# Mutating a Minibinder Against a Helix-Turn-Helix Protein

The target was a helix-turn-helix domain-containing protein from Eubacteriales. Its binding site took in a helix near the N-terminus, the proline-rich loop that follows, and several loop segments farther along the chain.

Target sequence: MQNKTEIMAQIVALLSQLIDNGAEPPKAMPPEHSAEPVEMLTIKECSEAVSGLSEHTVRQLVAQKKIPYIRTGQGKRGKILISKSALLDYMKGAA

The starting design, a 90-residue minibinder: DNEAHNLSPRDQYVYSLLIRIAALIISLIPRFRRDARRSPRLRRIGKRDVRYILRLLRRARRRVSRRSRSRTISNMFEGIIDYNEDFLRQ

The two are predicted to dock like this:
């Protein structure tokens, strides 16, 4: 588990790429193992990733703020994205 | 239009970075929230750091919007920014 300083540094580095490179991919490809993959799941994808978990239950977890999420777009009608690792961590603690 | 695979290669790259940024922020903010409950000093530090992240997010959005009109990209920026602003409203 990364400490807050390491997380901050990664956020700043990624944002700096968007600011400095003008959203252009780098010409040199980074090594394949230079960054760990991260996944954000929709509510439907959460129910598909965990056996026995319904979309209704995921929506309740979001509404009760039991798992962290980001709502994309404007207002309350945006798509909800949930970190796969946060979902799995919650499910382990709930068991 | 809300699917990353319908995006240009440039917008797909931007989307991939925004997904990584979102995942890192969602792992970070709860830690700042926990620390803020422990100490007024830690609360001030967390708010300072989130304001810094927001300044960079808004700058990045401005730069990207010069080259992309994708609603998918703008929606991602708005969601990430709103998540950070919620912390400051505490």
């Amino acid at each position: 588990m990364q400490n807050k300083t390491e997380i901050m540094a990664q956020i700043v580095a990624l944002l700096s790429q968007l600011i400095d490179n003008g959203a252009e991919p780098p010409k040199a490809m980074p090594p394949e193992h230079s960054a760990e993959p991260v996944e954000m799941l929709t509510i439907k994808e959460c129910s598909e990733a965990v056996s026995g978990l319904s979309e209704h239950t995921v929506r309740q977890l979001v509404a009760q703020k039991k798992i962290p999420y980001i709502r994309t777009g404007q207002g309350k009608r945006g798509k909800i994205l949930i970190s796969k690792s946060a979902l799995l961590d919650y499910m382990k603690g709930a068991a | 239009d809300n699917e990353a695979h319908n995006l240009s290669p440039r917008d797909q790259y931007v989307y991939s970075l925004l997904i990584r940024i979102a995942a890192l922020i969602i792992s970070l903010i709860p830690r700042f929230r926990r620390d803020a409950r422990r100490s007024p000093r830690l609360r001030r530090i967390g708010k300072r750091d989130v304001r810094y992240i927001l300044r960079l997010l808004r700058r990045a959005r401005r730069r990207v919007s010069r080259r992309s009109r994708s609603r998918t990209i703008s929606n991602m920026f708005e969601g990430i920014i709103d998540y950070n602003e919620d912390f400051l409203r505490q």

The binder's first two helices lay against the target helix, along a face that included Ile7, Met8, Ile11, Leu14, Leu15, Leu18 and Ile19. Helix 1 also reached target Val38 and Met40, while helix 3 met the target loop around Ile70 to Gly73. All structures and binding outcomes described here were computed, not measured.

Each trial applied a set of mutations to the best binder so far, called the current lead.

## 1. Tyr13Leu/Glu78Tyr/Asp82His

In helix 1, the binder's Tyr13 hydrogen-bonded to target Gln17 and rested on target Glu24, Pro25 and Pro26. In helix 3, Glu78 touched target Gln74, and Asp82 had no consistent partner. The change was predicted to be neutral for binding, so the starting design remained the lead.

Leu13 kept none of the tyrosine's contacts, while Tyr78 lay against target Gly73 and Gln74. Either the lost contacts mattered little or the other mutations made up for them.

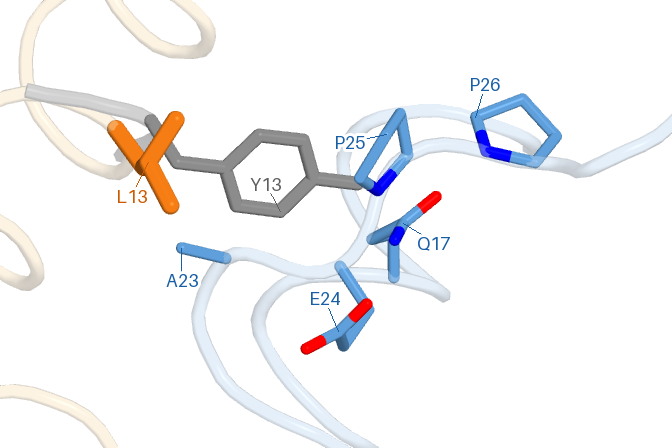
Tyr13Leu near target Gln17 and Ala23 to Pro26, with the old side chain in gray, the new one in orange and target residues in blue. Throughout, dashed lines are the polar contacts of just the one model drawn; the text follows the consensus of the predictions, so the two can differ.

## 2. Leu28Phe/Arg59Leu/Phe77Trp

Leu28 in helix 1 touched target Lys4 and Ile7, Arg59 in helix 2 leaned on target Ile19, and Phe77 in helix 3 grazed target Leu18. Compared with the current lead, the variant was predicted to preserve affinity, and it was not kept.

Phe28 additionally reached target Met8, and Trp77 settled on target Leu18. The salt bridge to target Lys4 passed from binder Asp35 to Asp49. The larger rings seemed to rearrange the interface without strengthening it.

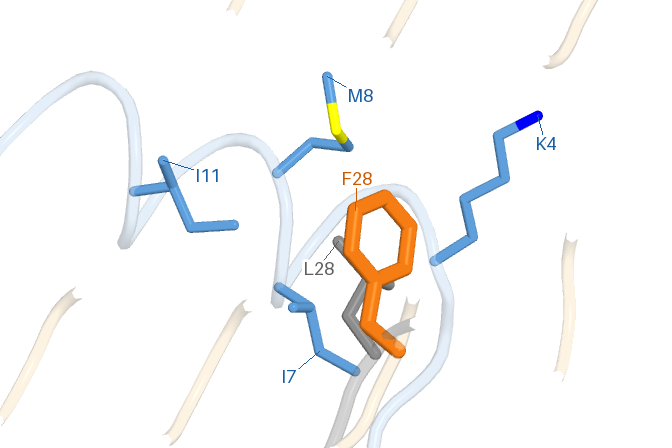
Leu28Phe beside target Lys4, Ile7, Met8 and Ile11.

## 3. Tyr52Trp/Arg59Gln/Arg67Lys

These mutations all fell in helix 2, where Tyr52 covered target Met8 and Val12, Arg59 met target Ile19, and Arg67 formed a salt bridge with target Glu24. Scoring suggested unchanged binding, and the lead stood.

Trp52 and Gln59 kept their predecessors' partners, but Lys67 lost the salt bridge and only brushed target Gly22. That charge pair probably contributed little, as is common when water competes for both partners.

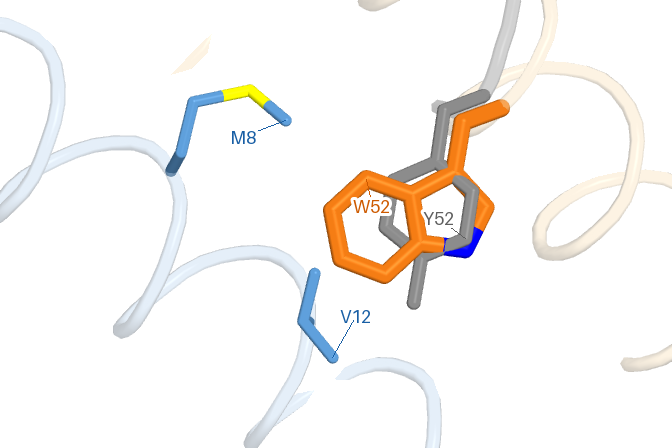
Tyr52Trp with target Met8 and Val12.

## 4. Ala23Tyr/Arg59Ile/Arg63Tyr

The binder's Ala23, in helix 1, scarcely reached target Val38 and Met40. Its Arg59 and Arg63 both touched target Ile19, with Arg63 also hydrogen-bonding to that residue's backbone. The change was modelled as neutral for binding and was set aside.

Tyr23 made contact with target Val38, Met40 and Ser83. Ile59 and Tyr63 stayed on target Ile19, though the hydrogen bond disappeared. Gains and losses may have cancelled.

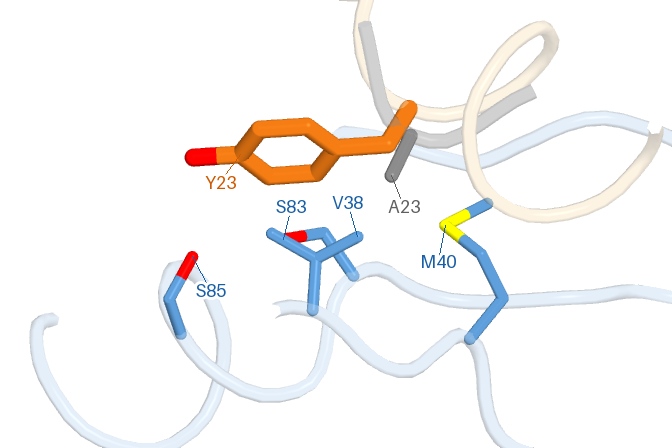
Ala23Tyr among target Val38, Met40, Ser83 and Ser85.

## 5. Tyr13Phe/Ile53Val/Arg59His

Tyr13 linked target Gln17 with the proline-rich loop. In helix 2, Ile53 sat on target Met8 and Ile11, and Arg59 on target Ile19. Relative to the current lead, affinity was predicted to hold steady, and nothing was carried forward.

Lacking a hydroxyl, Phe13 could not hydrogen-bond to target Gln17, but it still covered target Glu24 and Pro25. Val53 and His59 retained the old contacts. As in trial 1, the tyrosine's hydrogen bond looked dispensable.

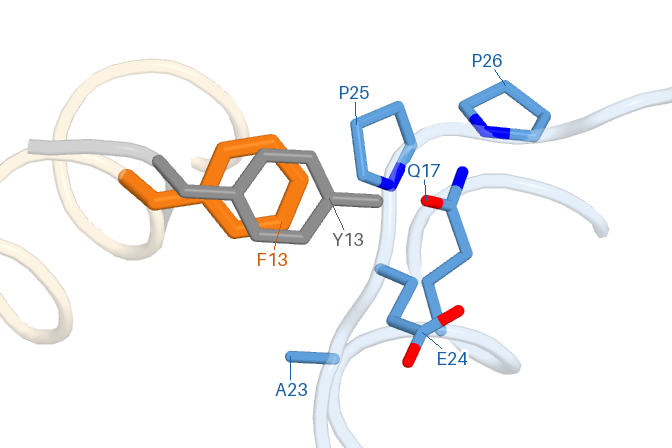
Tyr13Phe next to target Gln17, Glu24, Pro25 and Pro26.

## 6. Leu24Ile/Arg59Asn/Ile80Thr

Leu24 in helix 1 nestled among target Ile7, Gln10 and Ile11. Arg59 touched target Ile19, and Ile80 in helix 3 skimmed target Ile70. Scoring pointed to about the same binding, leaving the lead in place.

Ile24 held only target Ile11, while Asn59 and Thr80 behaved like the residues they replaced. By now quite different side chains at binder position 59 had all reached target Ile19, suggesting that this contact did not need arginine.

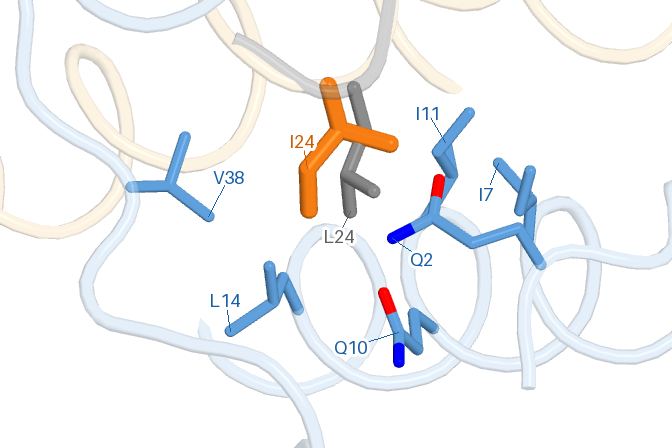
Leu24Ile with target Ile7, Gln10, Ile11 and Leu14.

## 7. Ile19Leu/Asn75Asp/Met76Leu

The binder's own Ile19, in helix 1, rested on target Val38 and Met40. In helix 3, Asn75 lay against target Thr72 and Gly73, sharing a backbone hydrogen bond with the glycine, and Met76 touched target Leu81. The change was predicted to help binding, and this variant became the current lead.

Leu19 kept only target Met40, Asp75 preserved the asparagine's contacts, and Leu76 made only glancing ones, so the contacts did not explain the gain. A negative charge at position 75 might suit a region containing target Arg71 and Lys79, but no mutation was tested alone.

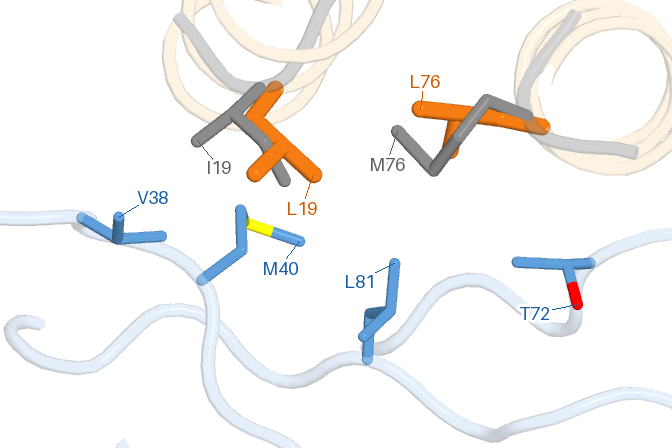
Ile19Leu and Met76Leu with target Val38, Met40, Thr72 and Leu81.

## 8. Tyr13Trp/Leu17Gln/Ala23Gly

In the new lead's helix 1, Tyr13 bonded to target Gln17 and spanned target Ala23 to Pro26. Binder Leu17 touched target Leu18, and binder Ala23 touched target Met40. The variant was expected to match the current lead's affinity and was not adopted.

Trp13 covered the same loop and added target Leu18, without the hydrogen bond. Gln17 and Gly23 hardly met the target, which could have masked any benefit from the larger ring.

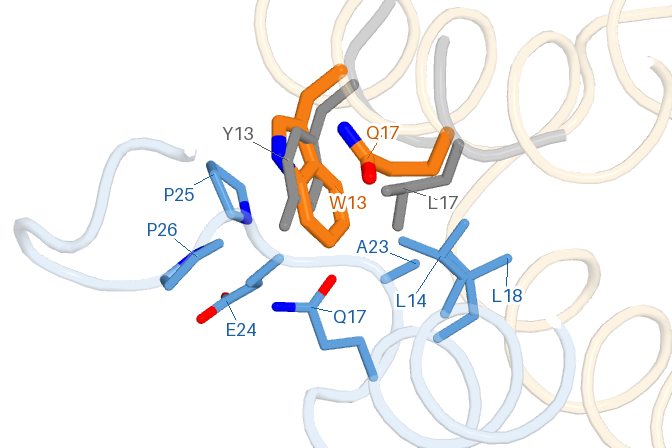
Tyr13Trp and Leu17Gln near target Leu14, Gln17, Leu18 and Ala23 to Pro26.

## 9. Tyr13Trp/Pro30Val/Arg31Gln

Tyr13 again started on target Gln17 and the proline-rich loop. Farther along helix 1, Pro30 had no stable partner, while Arg31 touched target Lys4 and hydrogen-bonded to the backbone of target Gln2. Scoring suggested better binding, and these mutations joined those from trial 7 in the current lead.

Trp13 lay over target Glu24, Pro25 and Pro26, Val30 found target Pro68, and Gln31 stayed on target Lys4. Binder Leu17, Ile26 and Leu28 also gained target Leu14, Ser83 and Ile11, respectively, although some other contacts were lost. Proline cannot donate a helical backbone hydrogen bond, so replacing it may have helped helix 1 settle, but its share of the gain was not isolated.

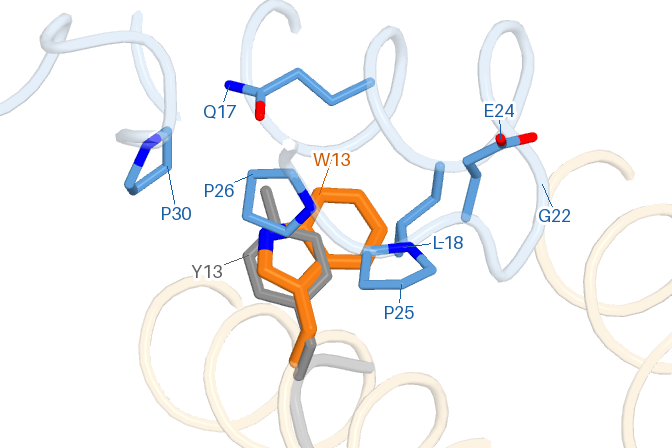
Tyr13Trp with target Gln17, Leu18, Glu24, Pro25 and Pro26.

## 10. Ile21Ser/Ile25Trp/Asp75Gln

In the middle of helix 1, Ile21 pressed against target Leu14 and Leu15, and Ile25 against target Ile11. Asp75 sat on target Thr72 and Gly73. The change was predicted to hurt binding severely and was discarded.

Ser21 only grazed target Leu14, while Trp25 and Gln75 kept the existing partners. Binder Tyr52 and Ile53 both lost target Met8. A small polar serine facing the target's leucines was a likely cause, though the tryptophan's bulk or the missing charge could have contributed.

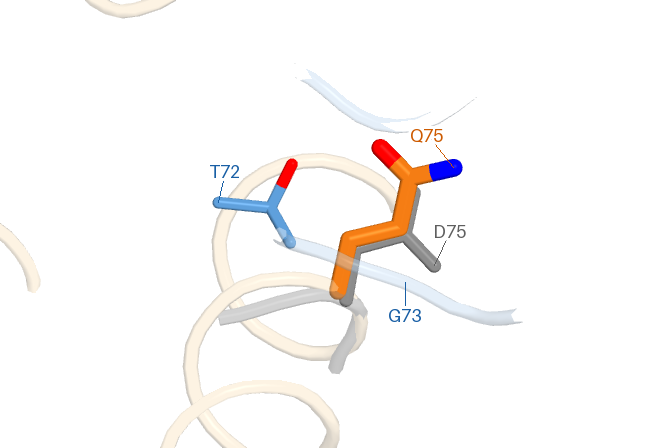
Asp75Gln beside target Thr72 and Gly73.

## 11. Ala22Met/Gly79Gln/Tyr83Val

Ala22 in helix 1 touched target Met40. In helix 3, Gly79 lay at the edge of contact with target Ile70 to Gly73, and Tyr83 rested on target Ile70. Compared with the current lead, the variant was predicted to reduce affinity sharply, so it was dropped.

Gln79 reached target Arg71, but neither Met22 nor Val83 held a steady contact, and binder Ile26 lost target Met40 and Ile70. Longer side chains may have been too big for positions 22 and 79, and valine too short to replace the ring.

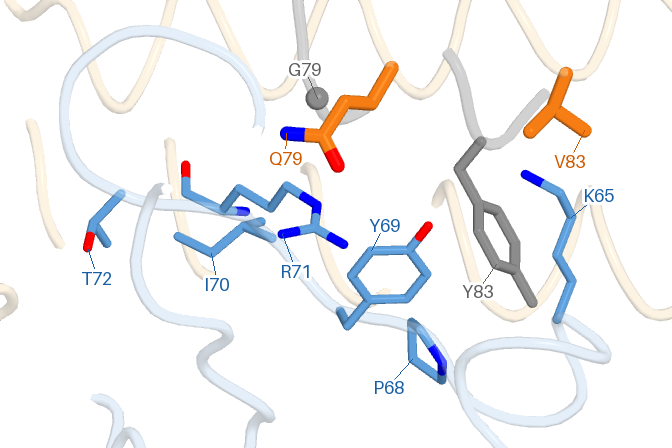
Gly79Gln and Tyr83Val along target Pro68 to Thr72.

## 12. Arg20Tyr/Ile26Asn/Leu56Phe

In helix 1, Arg20 touched target Leu14, and Ile26 sat among target Met40, Pro68, Ile70 and Ser83. Leu56 in helix 2 met target Val12, Leu15 and Ile19. Scoring suggested much poorer binding, and the lead was retained.

Asn26 hydrogen-bonded to target Ser83 but gave up its hydrophobic neighbors. Tyr20 added target Val38, and Phe56 lost target Ile19. One plausible reading was that a new hydrogen bond could not repay the loss of nonpolar packing.

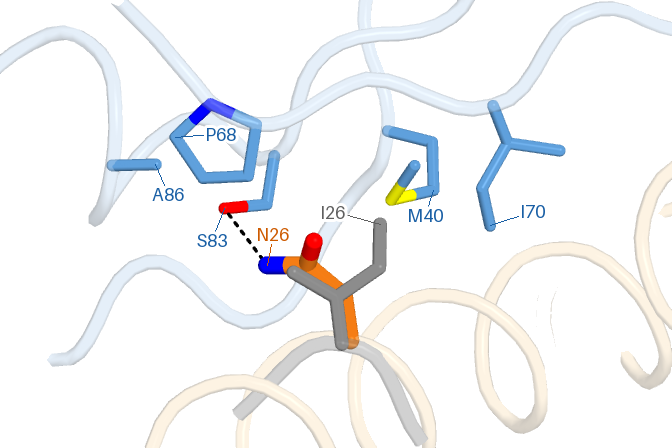
Ile26Asn among target Met40, Pro68, Ile70 and Ser83.

## 13. Leu17His/Arg59Glu/Tyr83Trp

Leu17 lay on target Leu14 and Leu18, Arg59 on target Ile19, and Tyr83 on target Ile70. In the predictions, this change hurt binding badly, and it was not kept.

Yet all those contacts survived. His17 added a hydrogen bond to target Gln17, and Trp83 spread onto target Pro68 and Tyr69, so the contacts offered no clear explanation. Burying a polar histidine may have been costly, or Glu59, the first acidic residue tried there, may have been repelled by target Asp20.

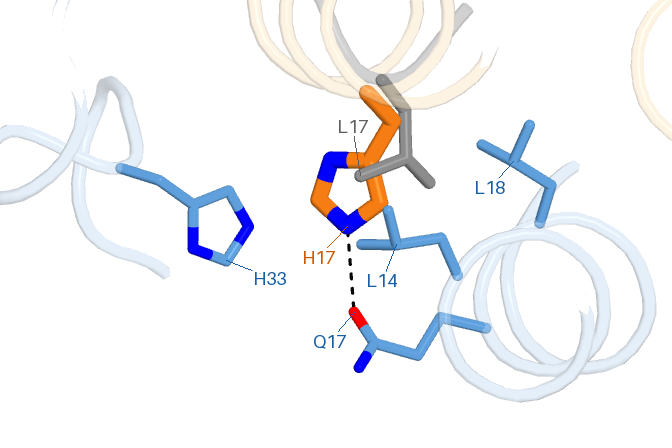
Leu17His with target Leu14, Gln17, Leu18 and His33.

## 14. Leu19Val/Gln31Ala/Asp75Ala

Binder Leu19 touched target Met40, Gln31 touched target Lys4, and Asp75 met target Thr72 and Gly73. The variant was predicted to have lower affinity than the current lead, which stayed in place.

Val19 and Ala31 kept their partners. Ala75 retained target Thr72 and the backbone hydrogen bond, but no longer packed against target Gly73. Together with trial 7, this hinted that leucine at 19, aspartate at 75 or both were useful, though shortening Gln31 could also have mattered.

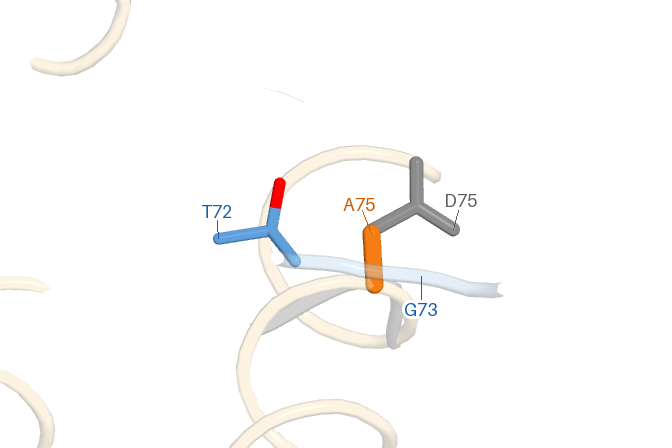
Asp75Ala next to target Thr72 and Gly73.

## 15. Ile25Met/Leu57His/Val64Thr

Ile25 contacted target Ile11, while in helix 2 Leu57 met target Leu15 and Val64 met target Leu18. Scoring indicated essentially unchanged binding, so the lead was not replaced.

Met25 and His57 kept the same partners, and Thr64 loosened its contact with target Leu18. Flexible, nonpolar methionine was probably a fair substitute for isoleucine, and these helix 2 positions appeared to accept some polarity.

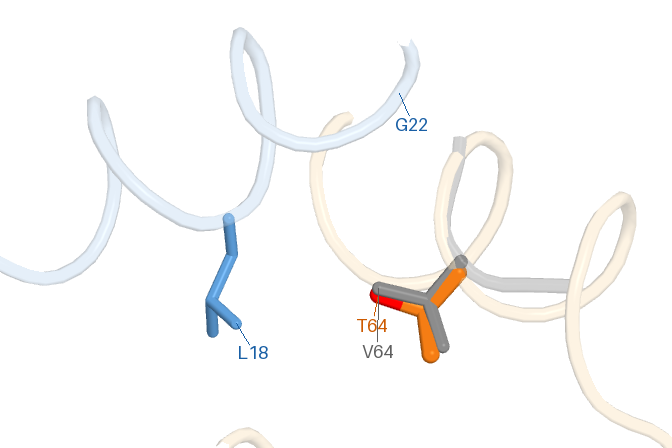
Val64Thr near target Leu18 and Gly22.

## 16. Leu7Met/Ile45Arg/Ile81Arg

Leu7 sat in a binder loop, Ile45 in helix 2 and Ile81 in helix 3, none in lasting contact with the target. The change was computed to be neutral for binding and was not carried forward.

The replacements also stayed off the target, which probably explained the result. The backbone hydrogen bond between binder Asp75 and target Gly73 was lost at no evident cost.

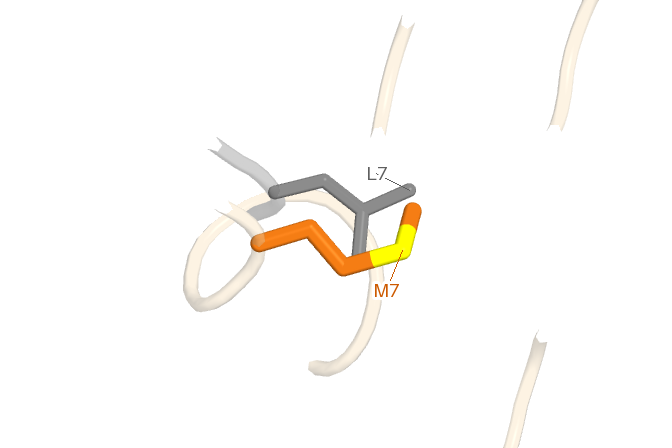
Leu7Met, with no target residue close enough to be drawn.

## What this target wants from a binder

The best design came from trial 9 and carried Tyr13Trp/Ile19Leu/Pro30Val/Arg31Gln/Asn75Asp/Met76Leu. It was predicted to bind far better than the starting design, with a confidently modelled interface.

Final sequence: DNEAHNLSPRDQWVYSLLLRIAALIISLIVQFRRDARRSPRLRRIGKRDVRYILRLLRRARRRVSRRSRSRTISDLFEGIIDYNEDFLRQ

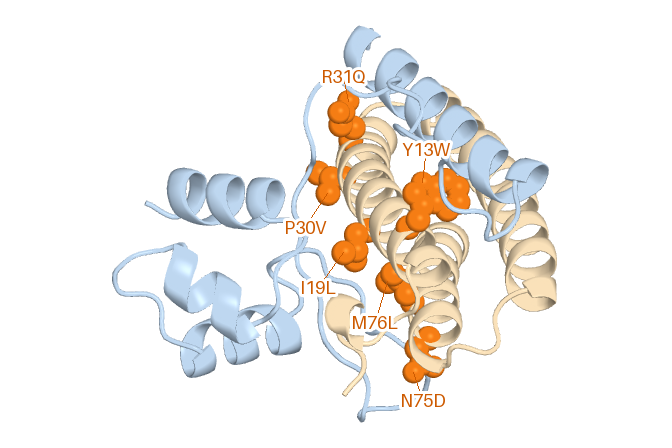
The final complex, with the target in pale blue, the binder in pale orange and side chains that differ from the start as orange spheres.

The predictions favored a hydrophobic surface against the target helix, supplied by binder Leu17, Ile21, Leu24, Ile25 and Leu28, along with Ile53 and Leu56. Against the target patch of Met40, Pro68 and Ile70, they favored binder Leu19, a small Ala22, aliphatic Ile26 and Val30, and Tyr83. The best design also laid Trp13 over the target's proline-rich loop and set Asp75 against target Thr72 and Gly73. Because mutations came in groups, each individual preference remained an inference.

The models tolerated varied uncharged residues at binder position 59, and the loss of hydrogen bonds or salt bridges from positions 13, 63 and 67. They disfavored sets that put polar residues at 21 or 26, enlarged 22 and 79, replaced Tyr83, or shortened 19, 31 and 75 together. Overall, predicted binding was best served by keeping well-fitted nonpolar side chains on both hydrophobic surfaces, even where a polar one offered a new hydrogen bond.